# Nanobody mutations against a CpcD phycobilisome linker-like protein

The target was a CpcD phycobilisome linker-like protein from Stanieria.

Target sequence, possibly a single domain: MNQQIPEFGWWIKISTTKPMYIYYFGVFDNYYEAVRYKNGYIQDLSQEGSLIIDIQINRCQPKQLTVCVEPISV

Starting nanobody, numbered sequentially along the chain: QVQLQESGGGLVQPGGSLTLSCAASGYIDDINVMGWFRQAPGKENEGVAAILTVVGQTTYADSVKGRFTISRDNAKDTVYLRMNSLKPEDTAIYYCASGNLLSLENPNYDYWGQGTQVTVSS

All structures and outcomes here were predicted by computation, and none was measured in the laboratory.

## N100L

N100L, in the nanobody's CDR3, scored far below the parent, which at this stage was the starting design. N100 had formed a backbone-to-backbone hydrogen bond with I55, in a strand of the target. With leucine, no reliable complex was predicted. That bond does not directly involve the side chain, so the contacts left the loss unexplained, although a small polar residue may have helped shape the loop.

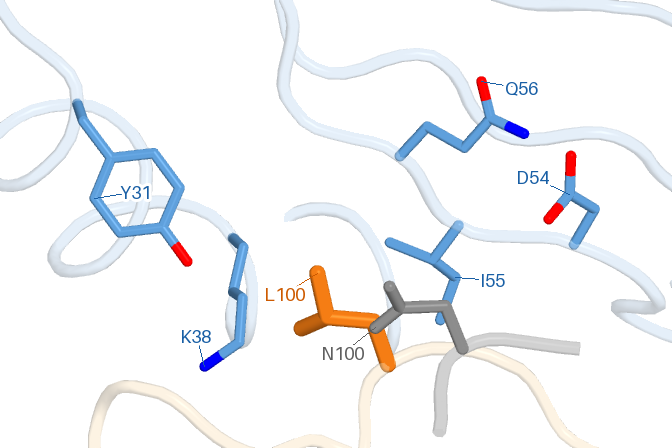
N100L, with the old side chain in gray, the new one in orange, and target residues Y31, K38, D54, I55 and Q56 in blue. Dashes in these pictures mark polar contacts in a single prediction; the description keeps to bonds found in a majority of the models.

## N100D

With N100D, the design scored about level with the parent and was not kept. Aspartate preserved the backbone bond to target I55. It closely matches asparagine in size and shape, which suggested that this position could accept a charge if the side chain stayed compact and polar.

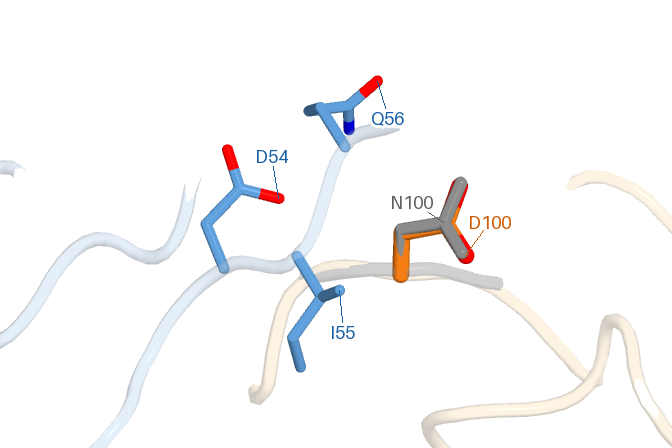
N100D beside target D54, I55 and Q56.

## L52F

The CDR2 mutation L52F scored far below the parent. L52 had rested against I52 in a loop of the target, a pairing of aliphatic side chains. The phenylalanine variant had no dependable binding pose, perhaps because a broad, rigid ring fitted poorly in the space leucine had occupied.

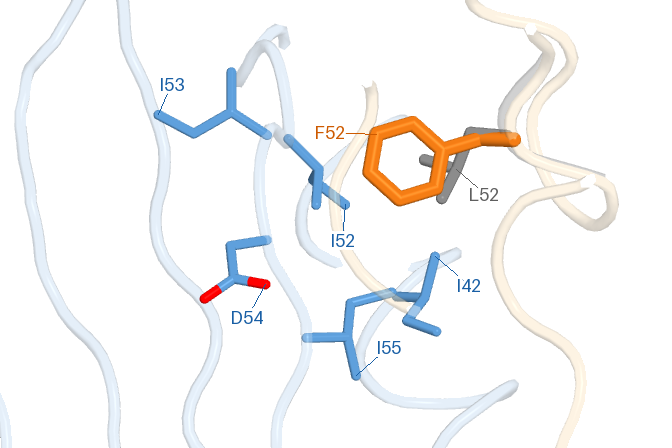
L52F with target I42 and I52 through I55.

## V54D

Another CDR2 design, V54D, also scored far below the parent. Valine had packed against N39, I42 and Q43 on a target helix, and aspartate yielded no convincing complex. Despite the polar residues in this patch, it probably suited a nonpolar partner, since burying a carboxylate beside I42 would strip away water without offering a countercharge.

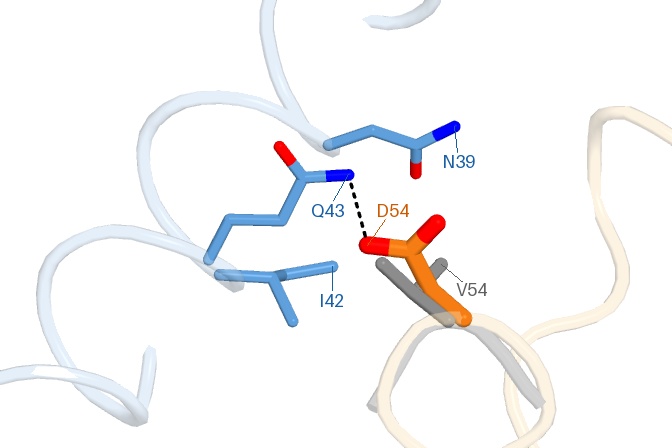
V54D at target N39, I42 and Q43.

## L102W

Placing tryptophan in CDR3 with L102W gave a score far below the parent's. L102 had both packed against target I53 and shared a backbone hydrogen bond with it. The variant could not be placed on the target with confidence. The large indole may have kept the two backbones from approaching closely enough to pair.

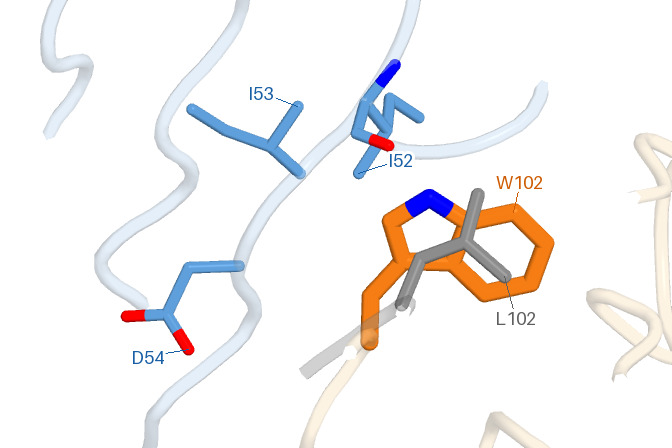
L102W next to target I52, I53 and D54.

## L101F

One residue earlier, L101F scored roughly even with the parent, which was retained. Leucine had lain against target D54, and phenylalanine reached I53 as well. The position evidently had room for a ring, but the wider contact brought no clear benefit, possibly because a nonpolar group offered nothing to the charge on D54.

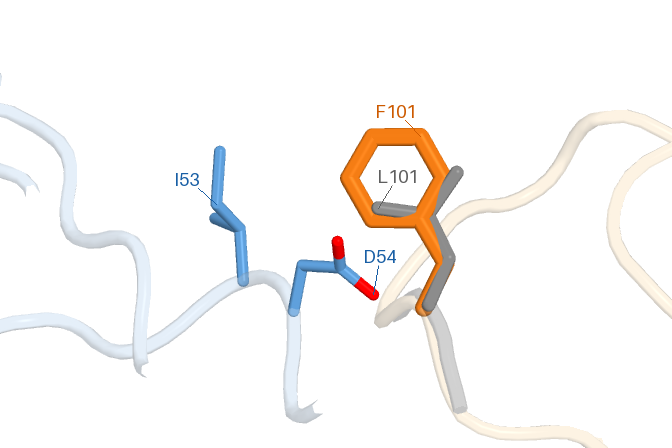
L101F with target I53 and D54.

## D29L

In CDR1, D29L scored above the parent. Both residues hydrogen-bonded to target K38 through their backbone, so that link survived the loss of the carboxylate. The new contact appeared elsewhere, as binder Y27 settled against Y32 on a target helix. A nonpolar side chain near target V35 may have helped the loop lie against this surface. This design became the parent.

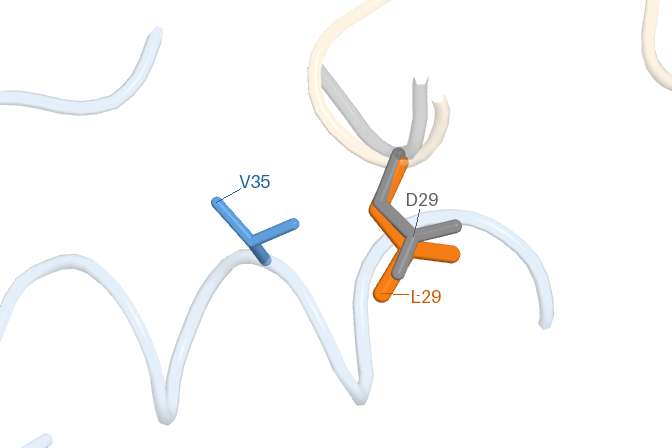
D29L near target V35.

## V55A

Trimming CDR2 with V55A put the design far below the parent. Valine had packed against the target's helical residues I42, Q43 and S46, whereas alanine only grazed I42 and S46. Binder Q57 gained a hydrogen bond to the backbone of target S50, but this did not compensate. Valine's branched side chain apparently filled space that a lone methyl group could not.

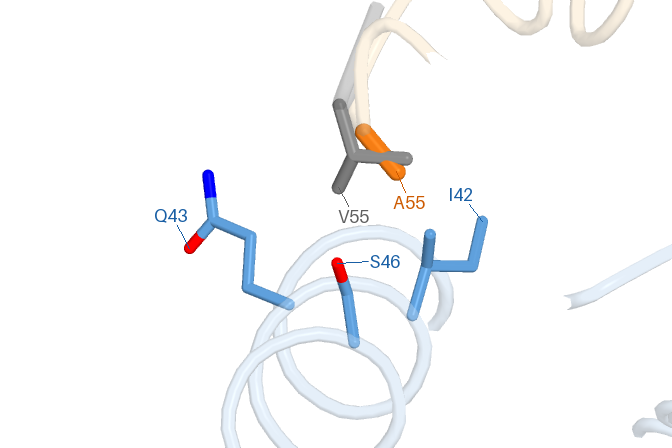
V55A facing target I42, Q43 and S46.

## L29Y

L29Y scored below the parent, so leucine stayed. The backbone hydrogen bond to target K38 persisted, and the contacts did not account for the decline. Taken with the earlier aspartate, the result suggested that a medium-sized aliphatic residue suited this position better than a charge or a large, polar-tipped ring.

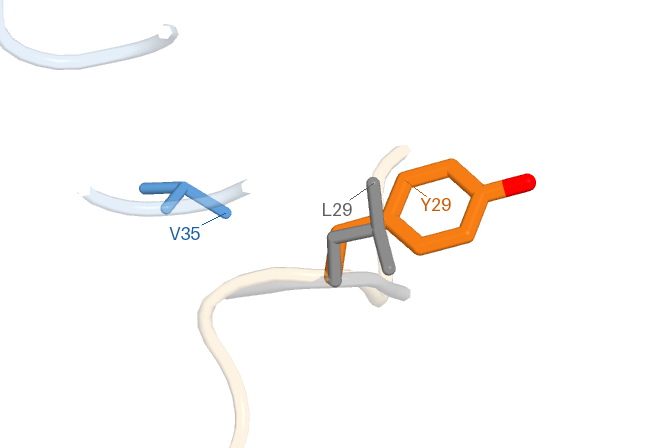
L29Y near target V35.

## N32M

The score for N32M, in CDR1, fell far below the parent's. N32 had hydrogen-bonded to target K38 while packing against K38 and I55, spanning a helix and a strand. Methionine produced no trustworthy pose. Its longer side chain lacks the amide's hydrogen-bonding groups, so either lost polarity or added length could have been responsible.

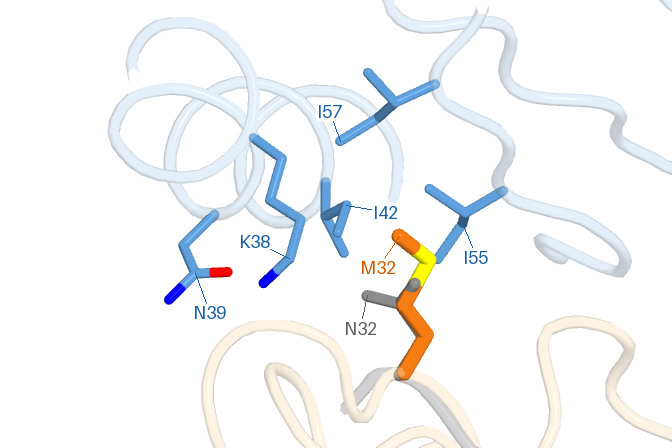
N32M among target K38, N39, I42, I55 and I57.

## L52F in the L29 background

Repeated on the parent carrying L29, L52F again scored far below it. This time a pose was obtained, in which phenylalanine touched target I53 and I55 in addition to leucine's partner, I52. However, binder V55 lost its packing on target Q43, and binder L102 lost its packing on target I53. The ring seemed to win its contacts by displacing its neighbors.

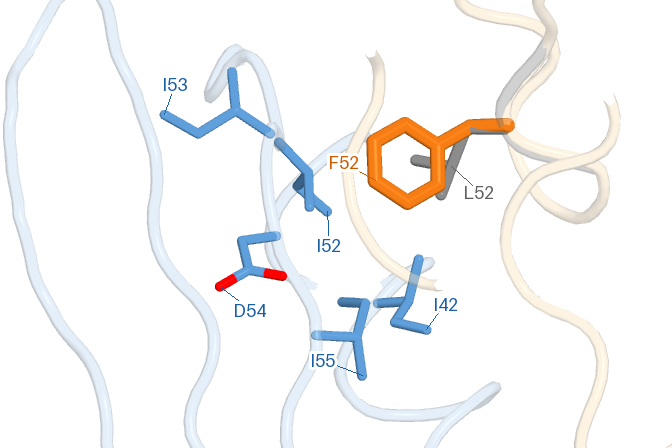
L52F in the L29 background, with target I42 and I52 through I55.

## Q57M

Q57M, in CDR2, scored below the parent. Glutamine had packed against target L51 and hydrogen-bonded to the backbone of target I52. Methionine kept the packing but lost the bond, and a new contact between binder L52 and target I55 did not make up the difference. The amide probably mattered because it satisfied a polar backbone group in an otherwise hydrophobic stretch.

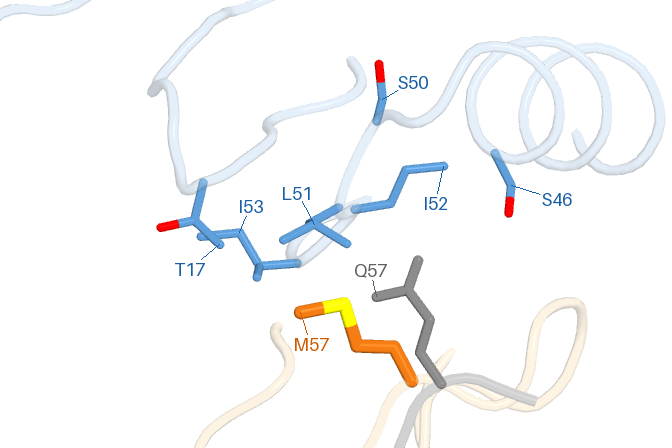
Q57M with target T17, S46 and S50 through I53.

## L52R

The L52R design scored far below the parent. Where leucine had packed on target I52, arginine left no credible docked arrangement. A long, charged side chain is a poor match for a cluster of isoleucines. Since uncharged phenylalanine had also scored poorly, limited space was a plausible common cause.

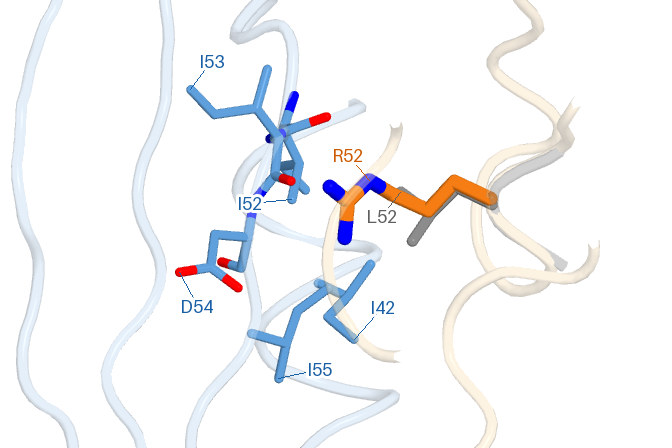
L52R laid onto the parent's pose, with target I42 and I52 through I55.

## D30E

Lengthening a CDR1 side chain with D30E lifted the score above the parent's. Like aspartate, glutamate hydrogen-bonded to target Y31 and packed against it. Elsewhere, binder L29 gained packing on target R36, and binder Q57 on target I52. The extra methylene may have let the loop settle more comfortably while keeping its hold on the tyrosine. D30E was carried forward alongside D29L.

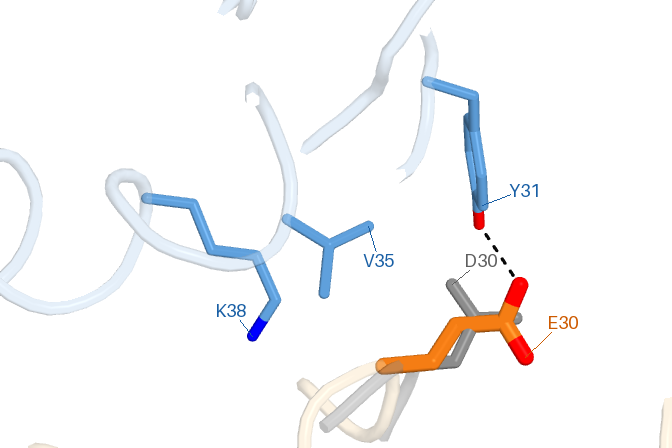
D30E with target Y31, V35 and K38.

## Y27L

Y27L, also in CDR1, came in below the parent. Tyrosine had packed against target Y32 and V35, but leucine made no lasting contact with the target. Binder L29 also lost its packing on target V35 and R36, although binder E30 picked up V35. The aromatic ring probably both reached the helix and supported the neighboring part of the loop.

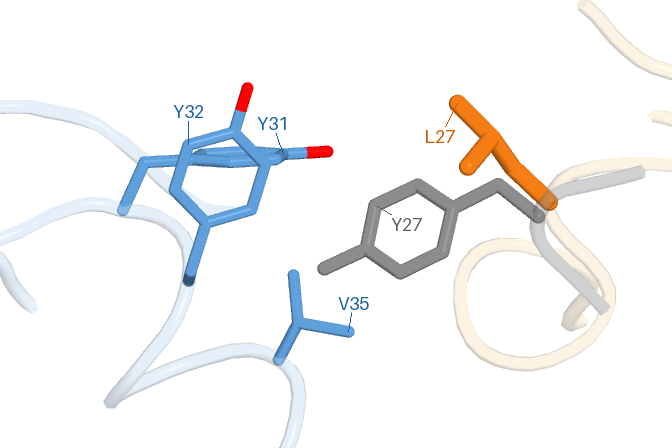
Y27L near target Y31, Y32 and V35.

## L101R

With L101R in CDR3, the design scored above the parent and replaced it. Leucine had only packed against target D54, whereas arginine packed against I53 and D54 and formed a salt bridge with D54. Phenylalanine had reached the same residues in an earlier background without a gain, so the complementary charge was the likeliest source of the improvement.

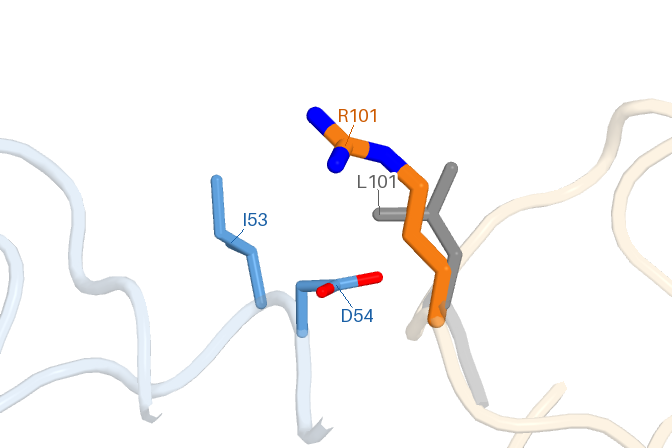
L101R with target I53 and D54.

## D29L+D30E+L101R

The best design overall combined D29L+D30E+L101R. It scored far above the starting nanobody, and its interface was predicted with confidence.

Final sequence: QVQLQESGGGLVQPGGSLTLSCAASGYILEINVMGWFRQAPGKENEGVAAILTVVGQTTYADSVKGRFTISRDNAKDTVYLRMNSLKPEDTAIYYCASGNRLSLENPNYDYWGQGTQVTVSS

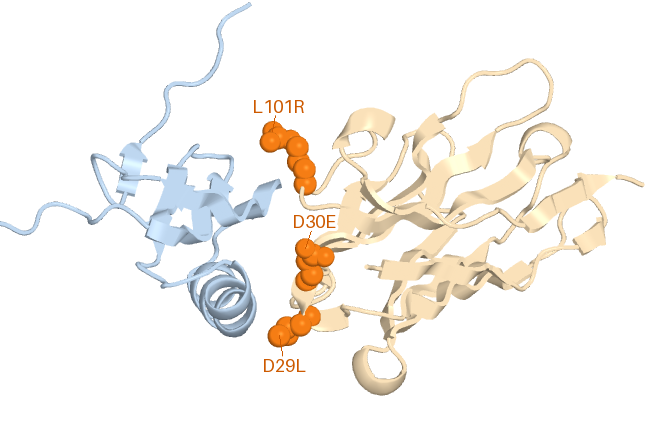
The whole final complex, with the target in pale blue, the binder in pale orange, and the side chains at D29L, D30E and L101R as orange spheres.

## What the target wants from a binder

Along the target's Y31 to K38 stretch, the predictions favored a mixed CDR1 surface. This meant an aromatic residue at binder position 27 against Y32 and V35, leucine at 29 against V35 and R36, and glutamate at 30 to bond with Y31. Target K38 was held by hydrogen bonds from binder N32 and the backbone of binder L29 and I31.

In CDR2, the predictions favored closely fitted aliphatic residues: valines at 54 and 55 against the helix around target I42, and leucine at 52 against target I52. Glutamine at 57 added an amide for the target's backbone.

In CDR3, the preferred arrangement paired the binder's backbone with target I55 and I53, using asparagine or aspartate at 100 and leucine at 102. Between them, arginine at 101 met the charge of target D54.

The changes to avoid, by these predictions, were added bulk at binder positions 52 and 102, tyrosine at 29, a negative charge at 54, smaller side chains at 27 and 55, and hydrophobic replacements for the amides at 32, 57 and 100.